User: The target is a CHRD domain-containing protein: MKEKINMITRLSVLVLATLFLNECNKSDDPKPAYPKNVSVAYKVSGTGVSKVTSLSYTNATGGSTSLTDTTIPFSVSFNGTVNVGDDLGLSVLHNNSATGNPFNIKLEIYVDNKLVKTETYEGTSSVIGAIVHFF

The starting nanobody, numbered sequentially along its chain, is: DVQLQASGGGSVQAGGSLRLSCVASQNFSIFLIMGWYRQVPGSQRERVALIAADLTHYAGSVEGRFTISRDNAKNSIYLQMNNLKPEDSAVYYCRAKAGGQYWGQGTQVTVSS

Structure prediction before any mutation:
């Protein structure tokens, strides 16, 4: 797995390149071929912010659910079937221009109760953040 | 309800470049996940590149050679493919996530040695 860091995701994971974290992540157990059933959970939390302007996540159909003016902490979970090449995305927009108050927002994706992707966004300006997990 | 139109495929010699385009029928927010996939006959469709907000991701086999970009004003994504190799030959599909998951028609890329 390869991670890309763009200018608004705030790369806290500079060292994660050596963390091929799926790399020290080895399993001797055979994994079933696709398609496979998984449980998925998304979490969005933070400080200095009680609502995000919008929030989107990949739903059980493989499309996106988009919410506006959403209170955090936010959590949603579902069971679904995934195939090779599927992905799970979680994204947030926080418009902080009216107040400029310091904040952080943490995005998390869980698969089968394991944290598979996370990122934290901080600052005083508006932010757009997104994380994606690949199968 | 979302229609995707892909173009820009063709034939090129190894080392050459092509640029694929995919235009969506309606305005996409920057949260919409879009990407490029490719498939050779007899194989599963594989992810090549993905863009979500400012996040980009590439298959290891194309990283450093391919660049995905988005122009929200034109409801379009692009795939700039440089230093093409014969193993890049495939039908390329664009995909968008909006309400549901939508696929464009394929555009053939053929790279000769």
């Amino acid at each position: 797995m390869k991670e890309k860091i763009n200018m608004i995701t705030r790369l806290s994971v500079l060292v994660l390149a050596t963390l091929f974290l799926n790399e020290c992540n080895k399993s001797d157990d055979p994994k079933p071929a696709y398609p496979k059933n998984v449980s998925v959970a998304y979490k969005v939390s933070g400080t200095g912010v009680s609502k995000v302007t919008s929030l989107s996540y990949t739903n059980a159909t493989g499309g996106s659910t988009s919410l506006t003016d959403t209170t955090i902490p936010f959590s949603v979970s579902f069971n679904g079937t995934v195939n090779v090449g599927d992905d799970l995305g979680l994204s947030v927009l926080h418009n902080n221009s009216a107040t400029g108050n310091p904040f952080n927002i943490k995005l998390e994706i869980y698969v089968d109760n394991k944290l598979v992707k996370t990122e934290t966004y901080e600052g005083t300006s508006s932010v757009i953040g997104a994380i994606v997990h690949f199968f | 309800d979302v229609q995707l139109q892909a173009s820009g495929g063709g034939s090129v010699q190894a080392g050459g470049s092509l640029r694929l385009s995919c235009v969506a029928s309606q305005n996409f927010s920057i949260f919409l996940i879009m990407g490029w996939y490719r498939q050779v006959p007899g194989s599963q469709r594989e992810r090549v590149a993905l863009i979500a907000a400012d996040l980009t991701h590439y298959a290891g086999s194309v990283e450093g050679r391919f660049t995905i970009s988005r122009d929200n004003a034109k409801n379009s994504i692009y795939l700039q493919m440089n230093n093409l190799k014969p193993e890049d030959s495939a039908v390329y599909y664009c995909r968008a996530k909006a309400g549901g998951q939508y696929w464009g028609q394929g555009t053939q890329v053929t790279v000769s040695s």

Reply: All structures and binding changes here are computational predictions, unconfirmed by measurement.

User: Do the binder edits L50A, L55Y and T56S make the association less stable?

Reply: Yes, predicted stability falls, so the parent sequence stays. A50 still meets target F134, and position 56 has no steady contact either way. Where L55 touches target V132, Y55 also reaches K117 and F134 and hydrogen-bonds to V132's backbone. The binder shifts, and the added contacts don't explain the loss.

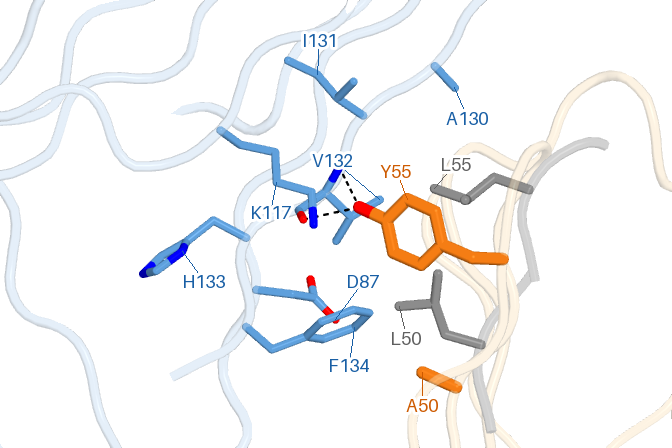
L55Y and L50A, with old side chains gray, new ones orange and target residues, including K117, V132 and F134, blue. Here and below, any dashes link polar atoms that lie close in one sampled model; the text follows the consensus of the predictions, so the two can differ.

User: Does A52M do anything to binding at all?

Reply: Yes, it is predicted to strengthen it, and enters the parent sequence. In CDR2, alanine only grazes target A130 and V132, whereas methionine rests against G89 and A130. Its long, flexible side chain probably fills space over these small residues.

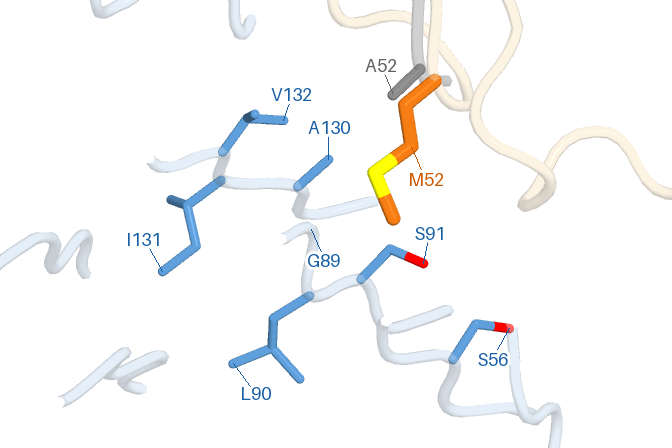
A52M beside target G89, A130 and V132.

User: Does L55I make the binder less effective?

Reply: Yes, predicted binding drops, so L55 stays. This CDR2 leucine now touches target A130 and V132, while isoleucine keeps only A130. Branching nearer the backbone may fit this strand less well.

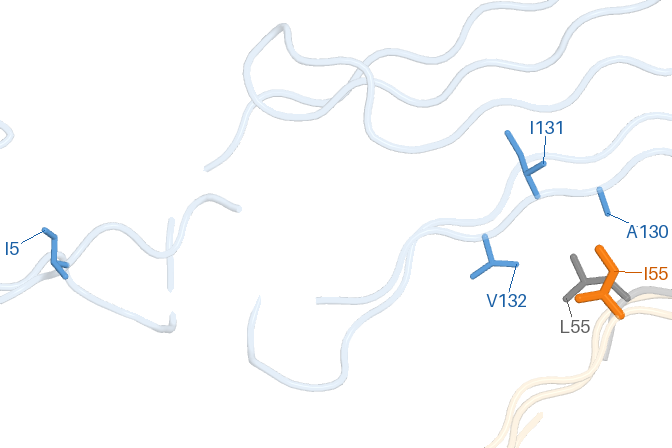
L55I beside target A130 and V132.

User: With L32F, G99E and Q101I, would the binder hold on more firmly?

Reply: Yes, more firmly in the prediction, and all three carry forward. In CDR3, I101 settles against target G62, which glutamine only brushes, while E99 remains marginal near target G63 and S64. In CDR1, L32 skims target S64, and F32 has no consistent contact in this model. No single edit can take the credit.

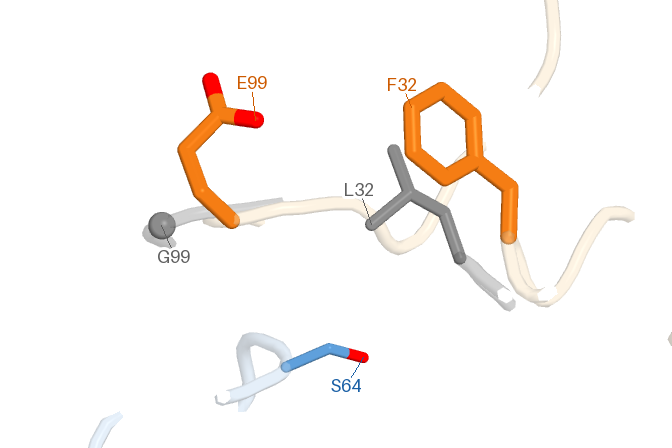
G99E and L32F with target S64.

User: Would the F28V, M34V variant bind more weakly than the parent sequence, or more strongly?

Reply: More strongly, by prediction, so both edits are kept. Neither CDR1 position steadily touches the target before or after. Binder M52 gains target V132, so the effect may be indirect, but the contacts leave the cause open.

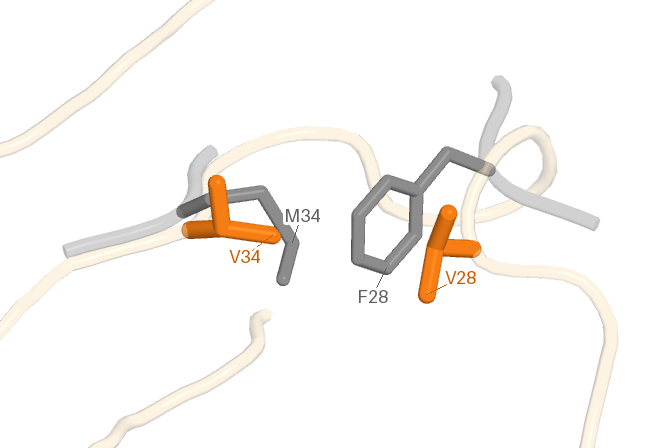
F28V and M34V, with no target residue near enough to draw.

User: Does reverting with F32L make the association less stable?

Reply: Yes, modelled stability falls, and F32 stays. In the current parent sequence, its ring lies across target S56, Y57, S64, G89 and L90. Leucine reaches only the first three, and binder M52 changes partners. A broad ring seems to cover these strands better.

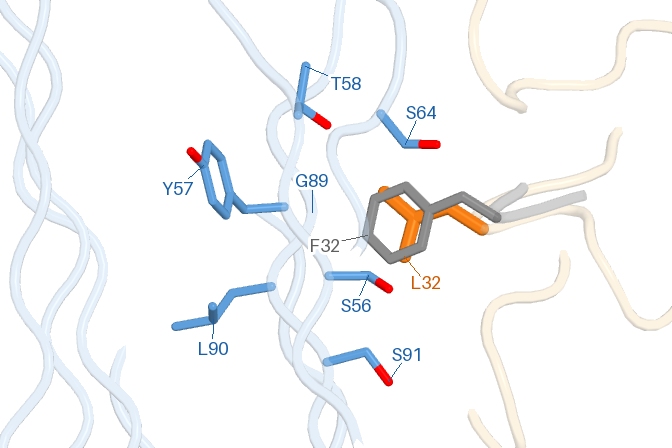
F32L among target S56, Y57, S64, G89 and L90.

User: Do F32I and G100M affect binding at all?

Reply: Yes, they are predicted to weaken it and are dropped. I32 keeps only target S56 and S64, while binder position 100 just skims target G63 either way. Lost ring coverage is a plausible cause, though this step doesn't isolate it.

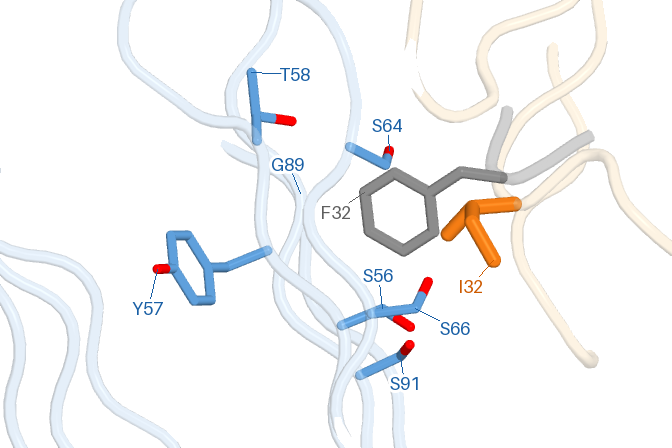
F32I near target S56, Y57 and S64.

User: Do M52G and E99D render the binder less effective?

Reply: Yes, far less effective in the prediction, so neither is kept. Glycine gives up methionine's contacts with target G89, A130, I131 and V132, and the binder shifts. D99, like E99, hardly meets the target, which points toward lost nonpolar packing at 52.

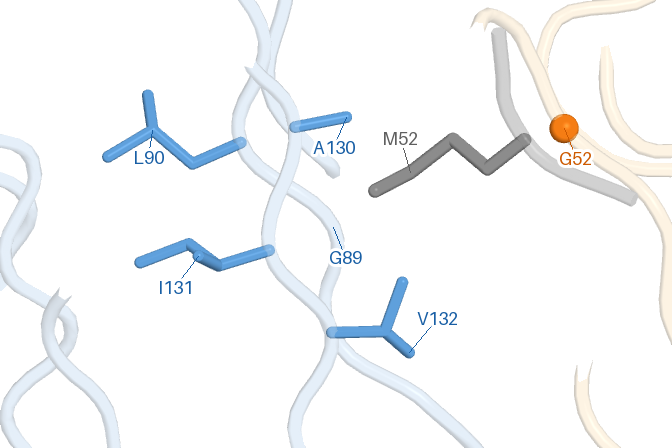
M52G beside target G89, A130, I131 and V132.

User: Would M52W, L55Y and I101N give a firmer hold?

Reply: No, a looser one is expected, and the parent sequence stands. W52 keeps target A130 and V132 and adds F134, but loses G89 and I131. Y55 loses target V132, and N101 only brushes target G62 and G63. The rigid rings may fit poorly in CDR2.

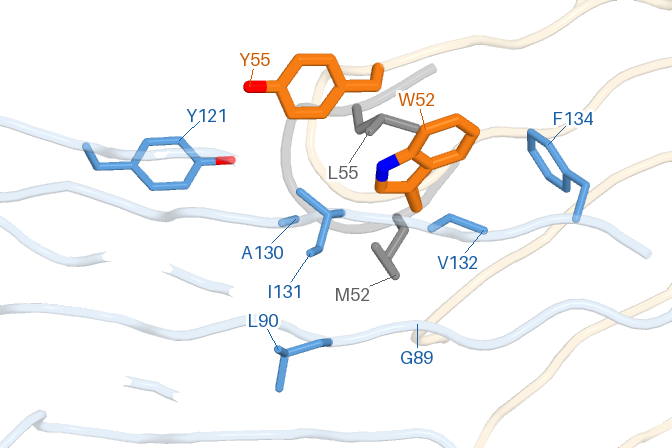
M52W and L55Y near target A130, V132 and F134.

User: Would a variant with V28I, I30N and F32L bind more weakly or more strongly?

Reply: Probably neither; predicted binding is roughly equal, and the parent sequence stays. Binder positions 28 and 30 have no steady contacts before or after. L32 loses target L90 but this time retains G89. The accompanying edits may offset leucine's cost, though how is unclear.

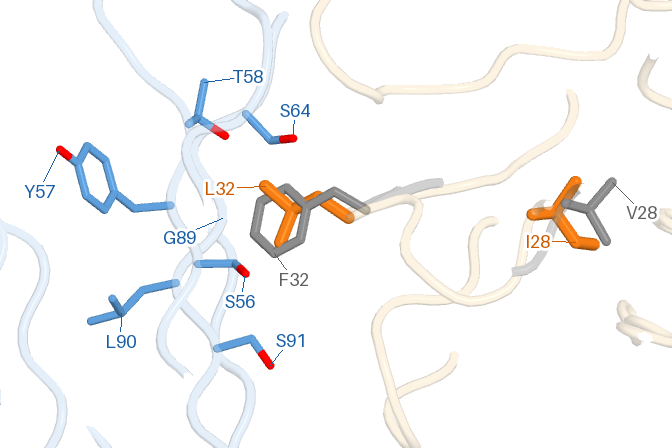
F32L and V28I with target S56, Y57, G89 and L90.

User: Do F32L, T56I and G100E destabilize the association?

Reply: Yes, it is computed to be less stable, so they are dropped. L32 holds only target Y57 and S64. Binder position 56 still lacks a steady partner and 100 still grazes target G63, so reduced coverage at 32 may again contribute.

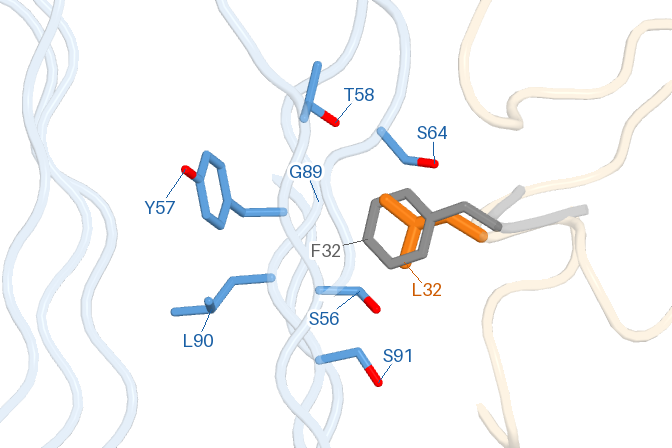
F32L near target Y57, S64 and G89.

User: Does pairing F32L with K97E do anything to binding?

Reply: Yes, it greatly weakens predicted binding, and neither edit stays. K97 in CDR3 forms a salt bridge with target D87, hydrogen-bonds to its backbone and to T58, and lies against G62 and G63. Glutamate would probably repel D87. The binder docks differently, with E97 bonding to target S56 and S64 and L32 scarcely in contact.

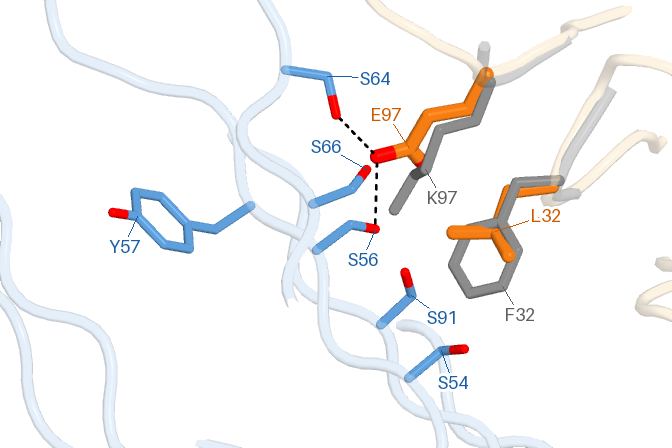
K97E and F32L near target S56 and S64, with the old binder overlaid on the new pose.

User: Do I33V, K97L and E99D make the binder less effective?

Reply: Yes, much less effective by prediction, so all are dropped. The binder again sits differently: L97 meets target A130, and the formerly peripheral position 99 engages target S54, L93 and I128. Binder position 33 stays marginal. Leucine cannot form the salt bridge, suggesting that merely avoiding repulsion at 97 is not enough.

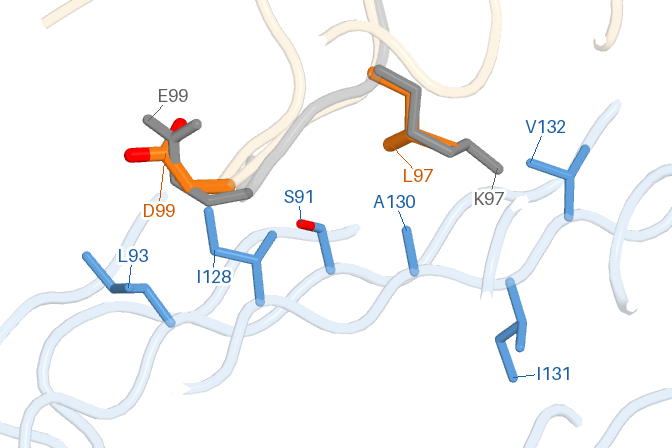
K97L and E99D near target L93, I128 and A130, with the old binder overlaid on the new pose.

User: With F32D alone, would the binder hold on more firmly?

Reply: No, less firmly in the model, so F32 remains. Aspartate hydrogen-bonds to target S56 and S64 but abandons Y57, G89 and L90, and binder A98 loses a backbone hydrogen bond to target S64. The new polar bonds apparently don't repay those losses.

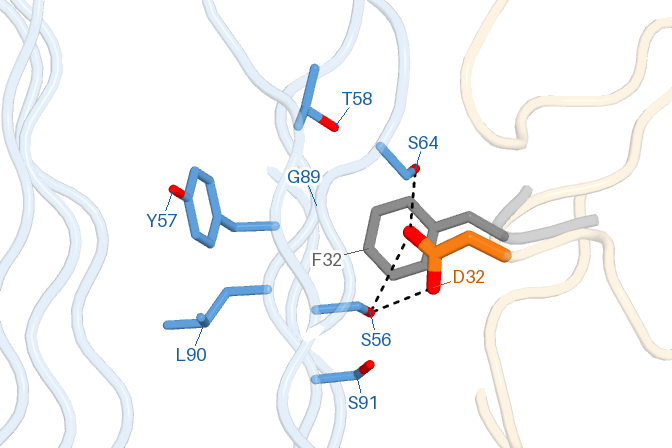
F32D among target S56, Y57, S64 and L90.

User: Would the I101V variant bind more weakly or more strongly?

Reply: Probably neither; the prediction is about equal, and I101 stays. The shorter valine only skims target G62 and G63, so isoleucine's closer contact with G62 seems to matter little.

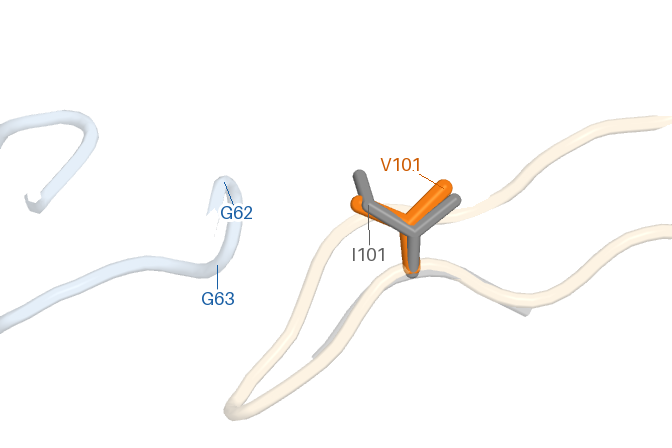
I101V beside target G62 and G63.

User: Do L50W, H57F and E99T make the association less stable?

Reply: Yes, predicted stability falls sharply, and none is kept. Binder L50 and H57 both touch target F134; W50 still does, but F57 does not. T99 stays peripheral, while binder R47 loses its hydrogen bond to target D86's backbone. Tryptophan may crowd this patch, though the edits aren't separated.

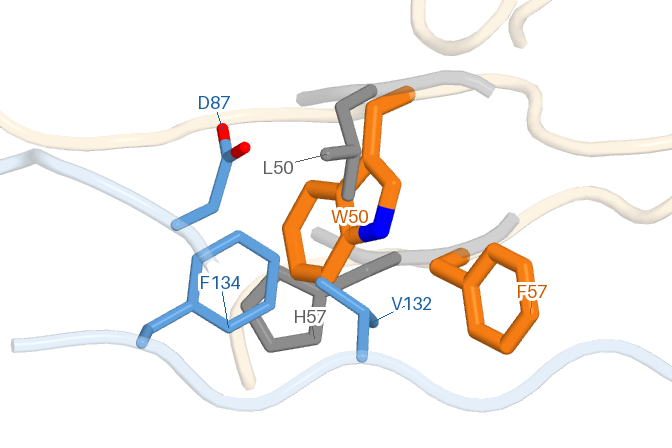
L50W and H57F with target D87, V132 and F134.

User: Do F32R, G100T and I101L change binding at all?

Reply: Yes, they are expected to weaken it greatly and are dropped. R32 keeps target S56 and S64 and hydrogen-bonds to S66, but loses Y57, G89 and L90. T100 remains marginal, and L101 loosens from target G62. Binder K97 and A98 also lose contacts, suggesting that the disturbance extends along CDR3.

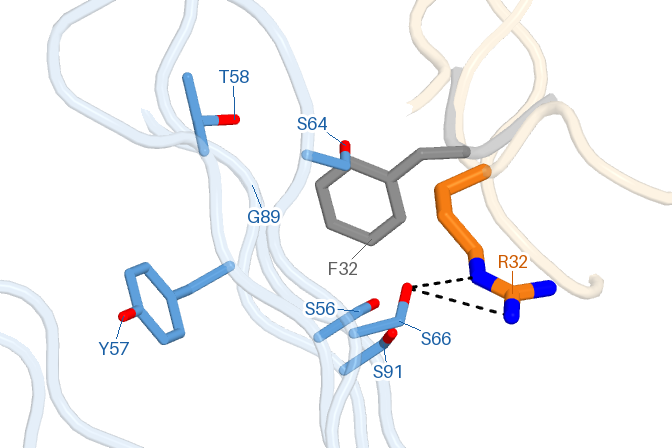
F32R near target S56, S64 and S66.

User: Does G100A render the binder less effective?

Reply: No, it is predicted to be about equally effective, and the parent sequence is unchanged. Both residues only graze target G63, so the added methyl seems tolerated without contributing.

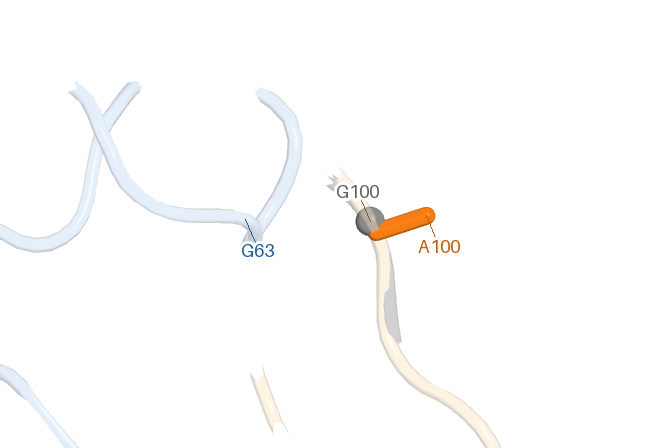
G100A beside target G63.

User: Which design comes out best, and what does this target want?

Reply: The design from step five, carrying F28V, L32F, M34V, A52M, G99E and Q101I, is predicted to bind far better than the start: DVQLQASGGGSVQAGGSLRLSCVASQNVSIFFIVGWYRQVPGSQRERVALIMADLTHYAGSVEGRFTISRDNAKNSIYLQMNNLKPEDSAVYYCRAKAEGIYWGQGTQVTVSS

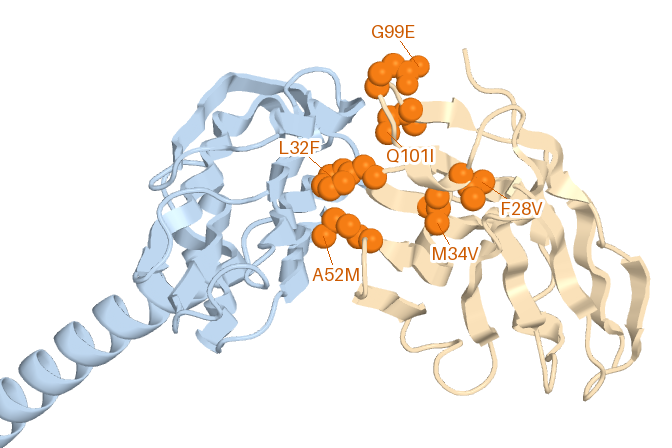
The final complex, with target pale blue, binder pale orange and side chains that differ from the start as orange spheres.

The predictions favor a flexible nonpolar methionine at binder position 52, spanning target G89 and A130 through V132, with leucine at 55 alongside. They favor phenylalanine at 32, covering target S56, Y57, S64, G89 and L90, although leucine matches it in one combination.

They also favor keeping lysine at 97, which joins binder R95 in pairing with target D87. Binder L50 and H57 meet target F134, while framework Y37 and R47 hydrogen-bond to the target backbone around G85, and binder A98 bonds to target S64. No step isolates these contributions.

Small changes at binder positions 100 and 101 appear tolerated. The predictions disfavor variants that replace K97, put glycine at 52, place charge or isoleucine at 32, or bring bulky aromatics into CDR2, even when new contacts appear.